The target is a bAvd-like domain-containing protein, modelled with this sequence: MIASETQVWRDTERLVSYLIDITMLFPKAYKFTIGQKITNVSLELFEYIQLANMTTDVNNRKRYLQGFQVKFELLKVLLRLSTEKKVITLKQTASITTIVVGIGKQISAWKNRQ

The starting antibody Fv, with each chain numbered sequentially: VH: EVQLVESGAEVKKPGSSVKVSCKASGGTAILSYDSWVRQAPGQGLEWMGGIFPSSGTANYAQKFQGRVTITADRSTSTVYMELSGLRSEDTAVYYCARKEYLRAYRQRFLWGRGTLVTVSS VL: QSVLTQPPSASGTPGQRVTISCSGSSSDTDLTRFYWYQQLPGTAPKLLIYRNNKRPSGVPDRFSGSKSGTSASLAISGLRSEDEADYYCATLNIFIRIMVFGGGTKLTVL

A model of the two together, with the target as the first chain:
């Protein structure tokens, strides 16, 4: 697969870099709890997308995409909690939600084509 | 232990192109963002653009849009900046810089030593 | 789009506290992050401050950064002769990944 065929790879990169840059400014009460979990899960998502893009084995690709989806659900929970605790702004939440919805659709479509 | 090593100084004629390389050694980050910054003699720092080496996705300063191309070769851990249509005002030291996203909130910032590109007729 | 304005020069005597201002006009301040760089004569820039107020490892705590709206300030306490350098602020828009540098401030230690 060429990199240009996996728009979700580029969107995930943007999301991960964006979330790390946001969480670095969380108040200390949240930075090393919710914030650290967000950054760790985000990097795991990026690892799964890289593995899915690099493999030629359809079964392994399905496993990587499933792993991505599991971690992605965890990320969505952490982001909802962050919004509820007001450590990310409503404007930031709106931007994140647009990217998150798009990635979720693209991953499901990619997995279904395998 | 992670280092950025840039290609050597170059002398170029007006109208030609230059391609500067920046090789990362010892890096272990799964995600990084690499930038090219230049400095003309006696002048300030100027950001030209950046790239995610993993996907090859690049962003460019508006001033350089159309003249600069930033690319990456993951197999050699090398990022390239190519500037076309060179003029005397493009004479500068060209720096590569890297931001690495590491686990546990760690971020690492690296600068190369710079590569002098001289454009003279 | 943003332009970053710094004073072209600043000065102080050893032991003093000096501040360097950086004025921007970005409309989206919660997406903007300030960086500060030190450039000693004849050397590559060195990062002093990232994400408005964070110091990388090895940067003394006498260097501090702050952000207020579209503007930032670098403070150097306990000024030393080795602090004589050019100082650049920069902004990063963390969504579009575009960086802009200020014009630089030449700091002289008297």
């Amino acid at each position: 697969m060429i990199a240009s065929e996996t728009q979700v790879w580029r969107d995930t990169e943007r999301l991960v870099s964006y979330l790390i840059d946001i969480t670095m400014l969380f108040p200390k009460a949240y930075k090393f709890t919710i914030g650290q979990k967000i950054t760790n899960v985000s990097l795991e998502l990026f690892e799964y997308i890289q593995l899915a893009n690099m493999t030629t084995d359809v079964n392994n690709r399905k496993r990587y995409l499933q792993g991505f989806q599991v971690k992605f659900e965890l990320l969505k929970v952490l982001l909802r909690l962050s919004t509820e605790k007001k450590v990310i702004t409503l404007k930031q939440t709106a931007s994140i939600t647009t990217i998150v919805v798009g990635i979720g659709k693209q991953i499901s479509a990619w997995k279904n084509r395998q | 232990e992670v280092q950025l090593v840039e290609s050597g100084a170059e002398v170029k004629k007006p109208g030609s192109s230059v391609k500067v390389s920046c090789k990362a050694s010892g890096g272990t980050a799964i995600l990084s963002y690499d930038s090219w910054v230049r400095q003309a003699p006696g002048q300030g720092l100027e950001w030209m653009g950046g790239i995610f080496p993993s996907s090859g996705t690049a962003n460019y300063a508006q001033k350089f849009q159309g003249r600069v191309t930033i690319t990456a070769d993951r197999s050699t851990s090398t990022v390239y900046m190519e500037l076309s249509g060179l003029r005397s005002e493009d004479t500068a030291v060209y720096y590569c810089a890297r931001k690495e996203y590491l686990r546990a909130y760690r971020q690492r910032f690296l600068w190369g030593r710079g590569t002098l590109v001289t454009v003279s007729s | 789009q943003s332009v970053l304005t710094q004073p072209p020069s600043a000065s102080g005597t050893p032991g003093q506290r000096v501040t360097i201002s950086c004025s921007g006009s970005s409309s989206d301040t919660d997406l903007t992050r300030f960086y500060w760089y030190q450039q000693l004569p004849g050397t590559a820039p060195k990062l002093l401050i990232y994400r408005n107020n964070k110091r990388p490892s090895g940067v003394p705590d006498r260097f501090s950064g702050s952000k207020s709206g579209t503007s930032a300030s670098l403070a150097i306490s306990g000024l030393r002769s080795e602090d004589e350098a050019d100082y650049y602020c920069a902004t990063l828009n963390i969504f579009i990944r575009i960086m802009v540098f200020g014009g630089g401030t030449k700091l002289t230690v008297l």

Every structure and outcome here is a computed prediction, and none has been measured in the lab.

The binder is changed by heavy F52Y and heavy S54A, both in CDR-H2, and what follows for predicted binding is impairment. Heavy F52 rests against target E13 and S17, and tyrosine keeps those contacts while adding a hydrogen bond to S17. Heavy S54 hydrogen-bonds to target E13, whereas alanine has no hydroxyl and only grazes target W9, E13, F46 and Q50. Light R51 also loses its packing against target D21. The new bond may not repay these losses, but the effects of the two edits cannot be separated. The starting design remains the current lead.

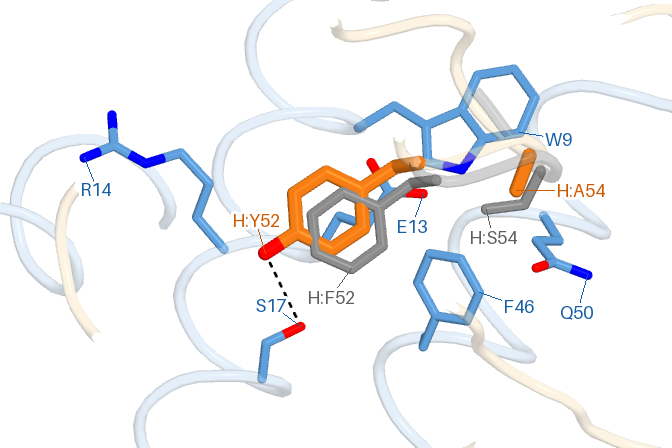
Heavy F52Y and S54A, with old side chains in gray, new ones in orange, and target W9, E13, R14, S17, F46 and Q50 in blue. Only one of the repeated predictions is pictured each time, with dashes for its possible hydrogen bonds; a bond that most other predictions lack is treated as absent in the text.

Set against the current lead, the light L31N mutant is predicted to bind far better. The leucine in CDR-L1 offers target Y18 only a nonpolar surface. Asparagine is similar in size and still lies against Y18, but it also forms a hydrogen bond with it. A tyrosine has both a ring to cover and a hydroxyl to satisfy, and the gain plausibly comes from serving both. This mutant becomes the current lead.

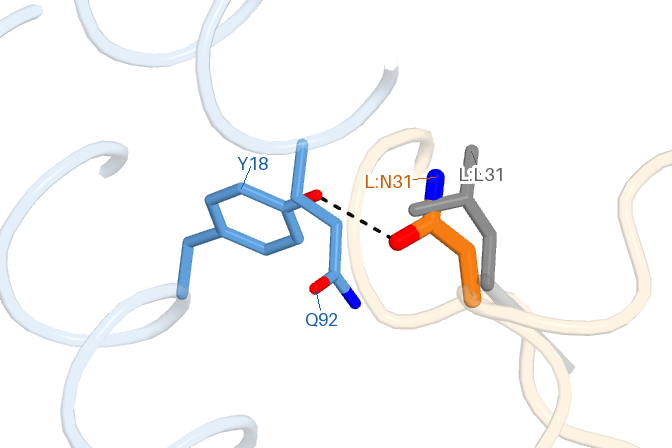
Light L31N with target Y18 and Q92.

For the heavy Y101S mutant, binding is expected to persist about unchanged. In the current lead, this CDR-H3 tyrosine lies across target S17, I20 and D21 and hydrogen-bonds to D21. The much shorter serine hardly reaches I20. Elsewhere, light D30 gains packing against target Q92, and heavy I30 leaves target E47. The contacts do not readily explain why removing the ring costs so little. The edit is not carried forward.

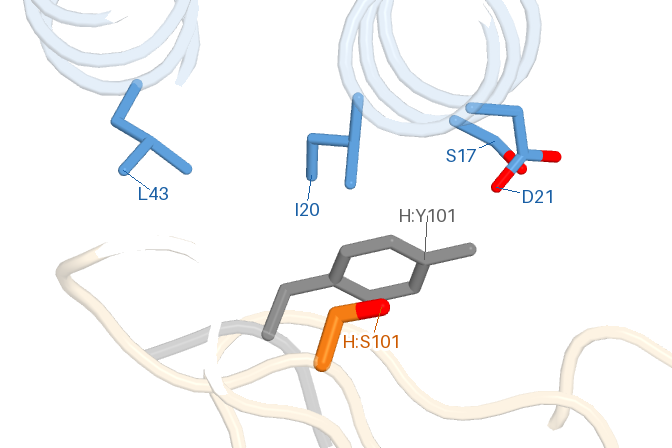
Heavy Y101S with target S17, I20, D21 and L43.

Per the model, binding after light I94K moves sharply downward relative to the current lead. The isoleucine in CDR-L3 sits against target Y18 and D21, neighbors on one face of a helix. With lysine, the antibody cannot be placed reliably on the target, so there are no new contacts to interpret. Although target D21 might look like a partner for a positive charge, the site probably suits a branched hydrophobic side chain better than a long, charged one. Light I94 stays.

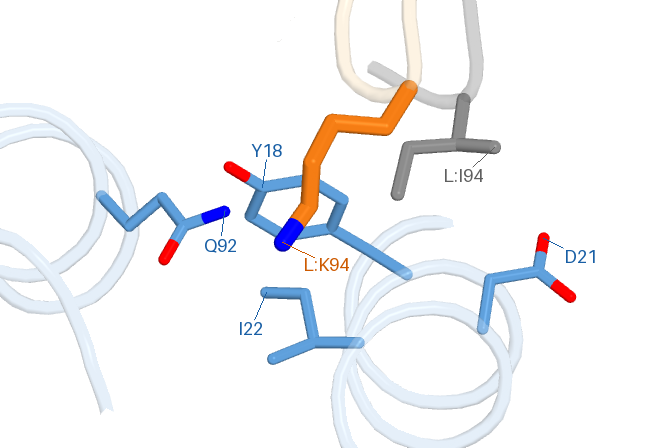
Light I94K, laid onto the earlier design's pose, with target Y18, D21, I22 and Q92.

The sequence containing light I94V and light F95Y is predicted to bind the target more loosely. In the current lead, light I94 meets target Y18 and D21, while light F95 nestles among target R14, Y18, S95 and I99 and makes a backbone hydrogen bond to R14. In the mutant, neither position keeps a consistent contact with the target. One edit removes just a methylene group and the other adds just a hydroxyl, which suggests that this part of CDR-L3 is sensitive to shape or polarity. Either or both could be responsible, and neither is kept.

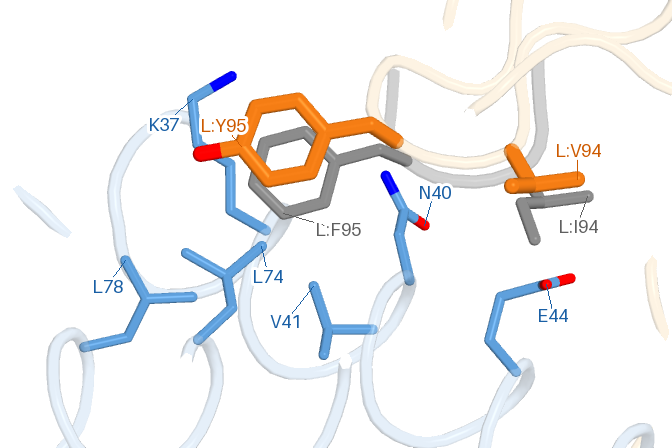
Light I94V and F95Y, with the old binder laid onto the new pose, and target K37, N40, V41, E44, L74 and L78.

With light D30L, the binder is predicted to hold the target less firmly. The CDR-L1 aspartate touches and hydrogen-bonds to target T89, and it makes a backbone hydrogen bond to target Q92. Leucine leans on target T89 and K91 but forms neither bond, and the nearby salt bridge between light D28 and target K91 disappears. Nonpolar contact seems a poor substitute for an acidic side chain beside this polar, positively charged patch. The current lead is unchanged.

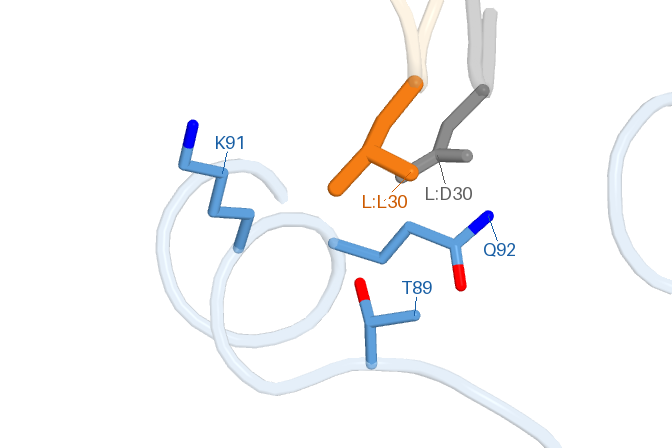
Light D30L with target T89, K91 and Q92.

The binder is changed by light F95W, with essentially no net effect on predicted binding. Like phenylalanine, tryptophan contacts target R14, Y18, S95 and I99 and keeps the backbone hydrogen bond to R14. On the other chain, heavy S54 picks up a contact with target F46. The site appears to have room for the larger ring without rewarding it, and the current lead keeps light F95.

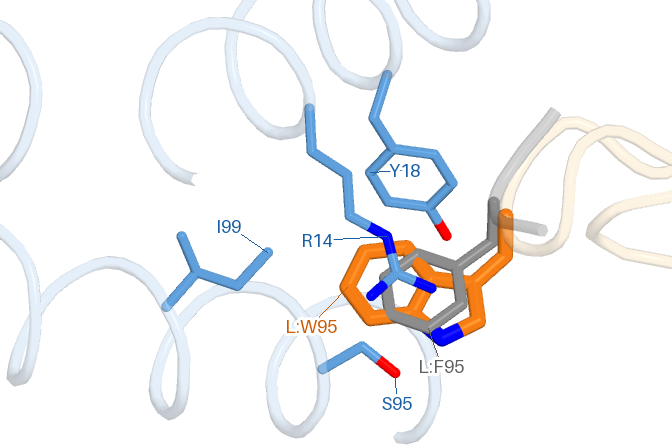
Light F95W with target R14, Y18, S95 and I99.

Compared with the current lead, the mutant carrying heavy S54Y and heavy Q107F is computed to bind far worse. Heavy position 54 gives up its hydrogen bond to target E13 and lays a ring against target W9, F46 and Q50. In CDR-H3, heavy Q107 hydrogen-bonds to target D21 and touches target M24. Phenylalanine keeps M24 and adds target I20, but it cannot form that bond. Both edits replace a polar interaction with aromatic bulk, which may crowd the interface, though the share owed to each is unknown. Both are dropped.

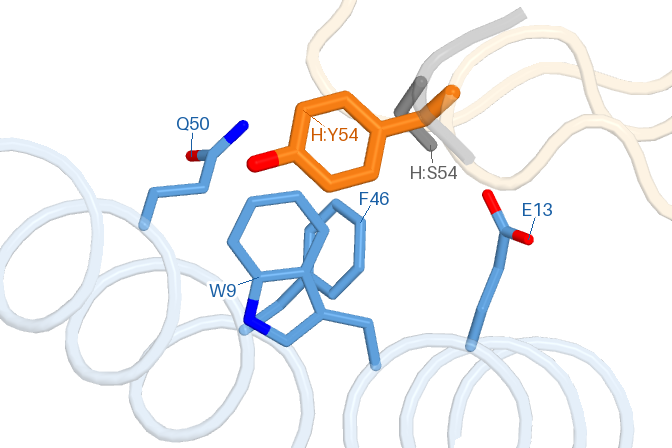
Heavy S54Y with target W9, E13, F46 and Q50.

For the mutant with heavy A104S and light I94G, binding is expected to deteriorate greatly. Heavy A104 in CDR-H3 has no stable contact with the target, and serine there merely brushes target N40. Glycine at light 94 removes the side chain that covers target Y18 and D21, leaving only a faint touch on Y18, and it may also loosen the loop.

Elsewhere, heavy Y101 loses its packing on target D21, and heavy Q107 its packing on target M24. New contacts from heavy S55 to target W9, heavy T57 to target R10 and light D30 to target K91 do not rescue the mutant. The light edit is the likelier cause, since the other mutants lacking light I94 also fall behind, but it is not isolated here. The current lead stands.

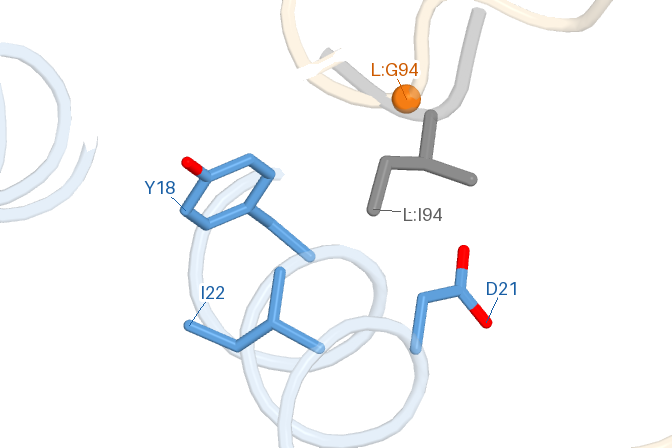
Light I94G with target Y18, D21 and I22.

Per the model, binding after heavy T57G, heavy K99R and light F95L moves upward. Heavy T57 in CDR-H2 only skims target R10 and E13, and glycine skims R10 alone. In CDR-H3, arginine at heavy 99 preserves the lysine's salt bridge to target D21. Leucine at light 95 keeps the backbone hydrogen bond to target R14 and still sits against target Y18 and S95, but it no longer packs against R14 or I99.

Meanwhile, heavy S55 settles against target W9 and R10 and gains a backbone hydrogen bond to R10. Heavy I30 loses its contact with target E47, and light D30 its hydrogen bond to target T89. Glycine may let CDR-H2 fit the helix more closely, but no single edit can be credited. All three are carried into the current lead.

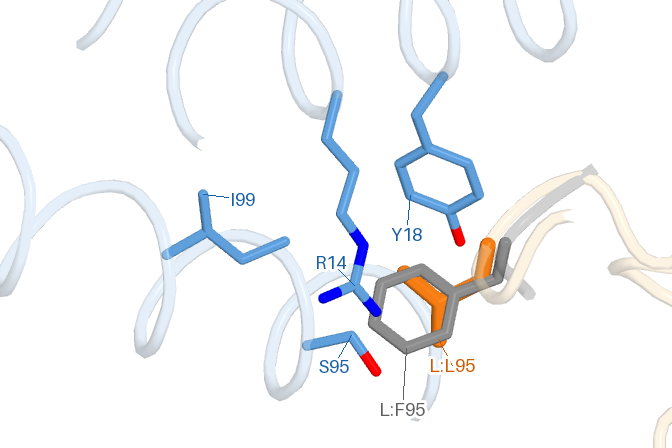
Light F95L with target R14, Y18, S95 and I99.

The sequence containing heavy F52I and heavy Y101F is modelled as binding more loosely. Isoleucine at heavy 52 keeps the contact with target E13 but not the one with S17. Heavy Y101 spans target S17, I20 and D21, whereas phenylalanine meets I20 and M24 and lacks the hydrogen bond to D21. Heavy Q107 also loses its bond to target D21, heavy L31 leaves target F46, and light R51 comes near the similarly charged target K31. Heavy S55 does gain a backbone hydrogen bond to target E13.

Because serine is tolerated at heavy 101 in an earlier lead, the tyrosine's lost bond is unlikely to be the whole explanation. The missing ring at heavy 52 or the wider rearrangement may matter. Neither edit is kept.

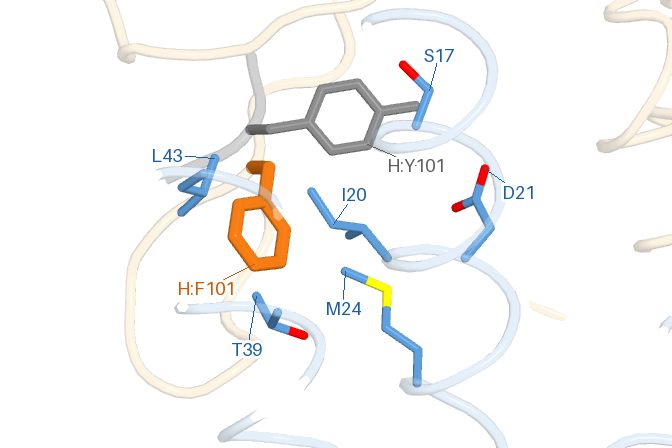
Heavy Y101F with target S17, I20, D21, M24, T39 and L43.

With heavy S54R, heavy R103Y and light N93D, the binder is predicted to hold the target about as firmly as the current lead does. Arginine at heavy 54 gives up the serine's hydrogen bond to target E13, lies along target W9 and hydrogen-bonds to target Q50. Heavy 103 in CDR-H3 and light 93 in CDR-L3 make no lasting target contact before or after. Heavy Y105 gains target T39, while packing is lost between heavy L31 and target F46, heavy R74 and target W9, and heavy Y101 and target D21. The gains and losses may simply cancel, and the mutant is not adopted.

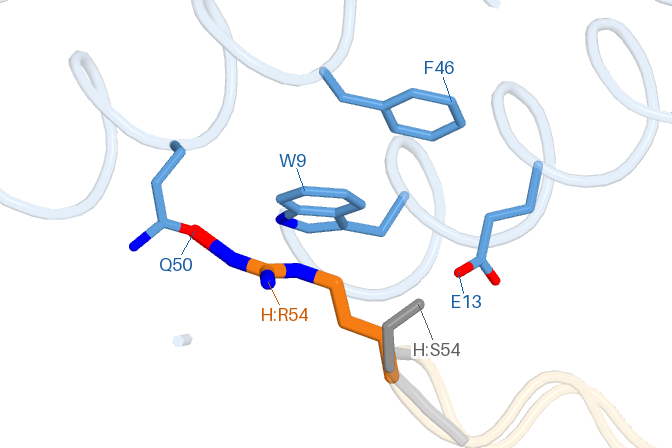
Heavy S54R with target W9, E13, F46 and Q50.

The binder is changed by heavy A29S and heavy S54R, and what follows for predicted binding is enhancement. Heavy 29 in CDR-H1 has no regular target contact as either residue. Heavy 54 again trades its bond to target E13 for contact with W9 and a hydrogen bond to Q50. Arginine suits such a site, since it can lie on an aromatic ring and still reach an amide with its tip. Heavy L31 gains target V16 and heavy Y105 gains target T39, while heavy R74 leaves target W9.

The arginine is the only edited residue seen to engage the target, yet it brings no net gain in the preceding mutant. Its companions there may offset it, or heavy A29S may help indirectly here. Both edits join the current lead.

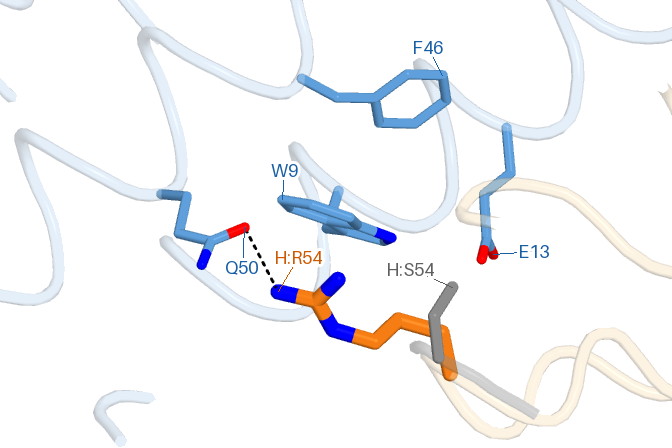
Heavy S54R with target W9, E13, F46 and Q50.

Against the current lead, the mutant with heavy G57K, heavy Y101F and heavy Y105V is predicted to bind far worse. It yields no trustworthy placement on the target, so only the old contacts offer clues. Heavy G57 scarcely meets target R10, and heavy Y101 covers target S17, I20 and D21. Heavy Y105 in CDR-H3 is surrounded by target T23, M24, K31, F32, Q36 and T39, and it hydrogen-bonds to the backbone of target K31, G35 and Q36. Valine has neither the reach nor the hydroxyl for that role, making it a likely cause, though the other edits may contribute. None is carried forward.

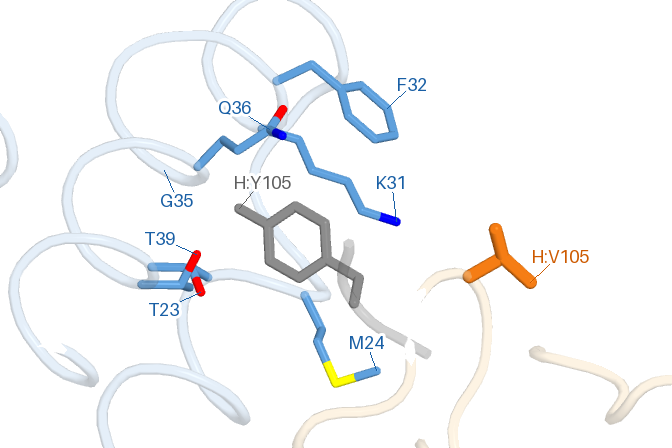
Heavy Y105V, laid onto the earlier design's pose, with target T23, M24, K31, F32, G35, Q36 and T39.

For the mutant with heavy R54Q, heavy Y105H and light D28Y, binding is expected to deteriorate severely. Glutamine at heavy 54 touches target F46 in place of W9 and Q50. Histidine at heavy 105 keeps much of the tyrosine's seat but loses target T39 and the bond to the backbone of target G35. Tyrosine at light 28 in CDR-L1 forfeits the salt bridge to target K91 and finds no stable replacement.

Heavy I30 gains target E47 and heavy S55 gains a backbone bond to target E13. However, heavy S55 and Y101 lose their packing on target R10 and D21 respectively, and light N31 loses a hydrogen bond to target Q92. Weakening several separate sites at once probably explains the size of the drop. The current lead is retained.

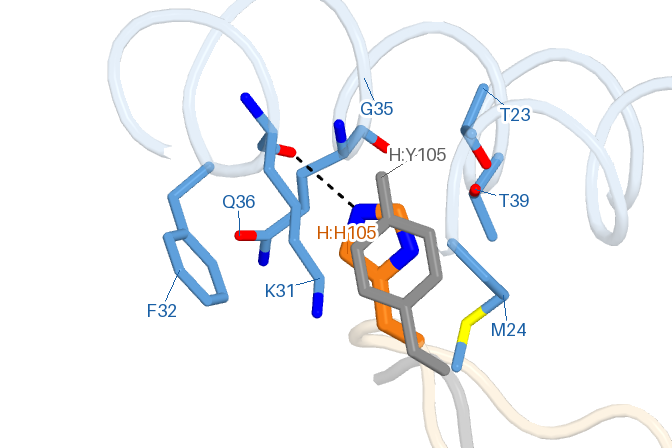
Heavy Y105H with target T23, M24, K31, F32, G35, Q36 and T39.

The best design overall carries heavy A29S, S54R, T57G and K99R together with light L31N and F95L. It is predicted to bind far better than the starting design, and its interface is modelled with confidence.

Its sequence: VH: EVQLVESGAEVKKPGSSVKVSCKASGGTSILSYDSWVRQAPGQGLEWMGGIFPRSGGANYAQKFQGRVTITADRSTSTVYMELSGLRSEDTAVYYCARREYLRAYRQRFLWGRGTLVTVSS VL: QSVLTQPPSASGTPGQRVTISCSGSSSDTDNTRFYWYQQLPGTAPKLLIYRNNKRPSGVPDRFSGSKSGTSASLAISGLRSEDEADYYCATLNILIRIMVFGGGTKLTVL

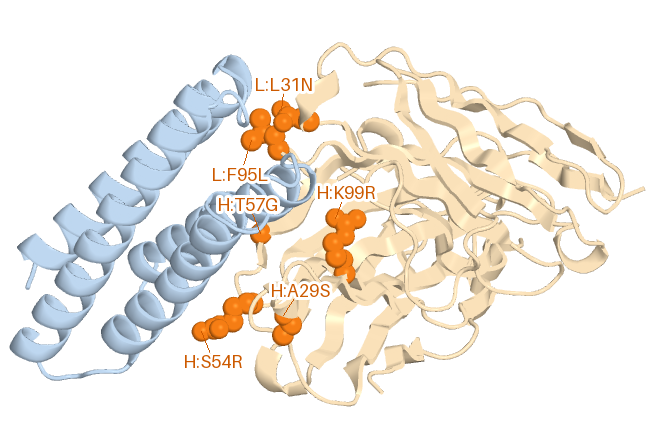
The whole final complex, with the target in pale blue, the binder in pale orange, and side chains that differ from the start as orange spheres.

The predictions favor a binder that follows the target's helical stretch from W9 to L25, pairing close packing with well-placed polar groups. The clearest evidence surrounds target Y18, where single edits favor a hydrogen-bonding asparagine over leucine at light 31, and isoleucine over lysine at light 94. Light 95 accepts hydrophobic side chains ranging from leucine to tryptophan. Target D21 is met by a positive charge at light R97 and by heavy Y101, although serine is tolerated at the latter. Beside target K91 and Q92, the favored designs keep aspartates at light 28 and 30.

On the heavy chain, where the evidence comes mostly from combined edits, the predictions favor tyrosine at 105 to fill the site around target M24, F32 and Q36 and bond to the backbone there. They also favor phenylalanine at heavy 52 against target E13 and S17, arginine at heavy 54 reaching target W9 and Q50, and small residues at heavy 55 and 57 near target R10. They disfavor charging or shrinking light 94, shortening heavy 105, removing the CDR-L1 acids, and placing aromatic rings at heavy 54 and 107 together.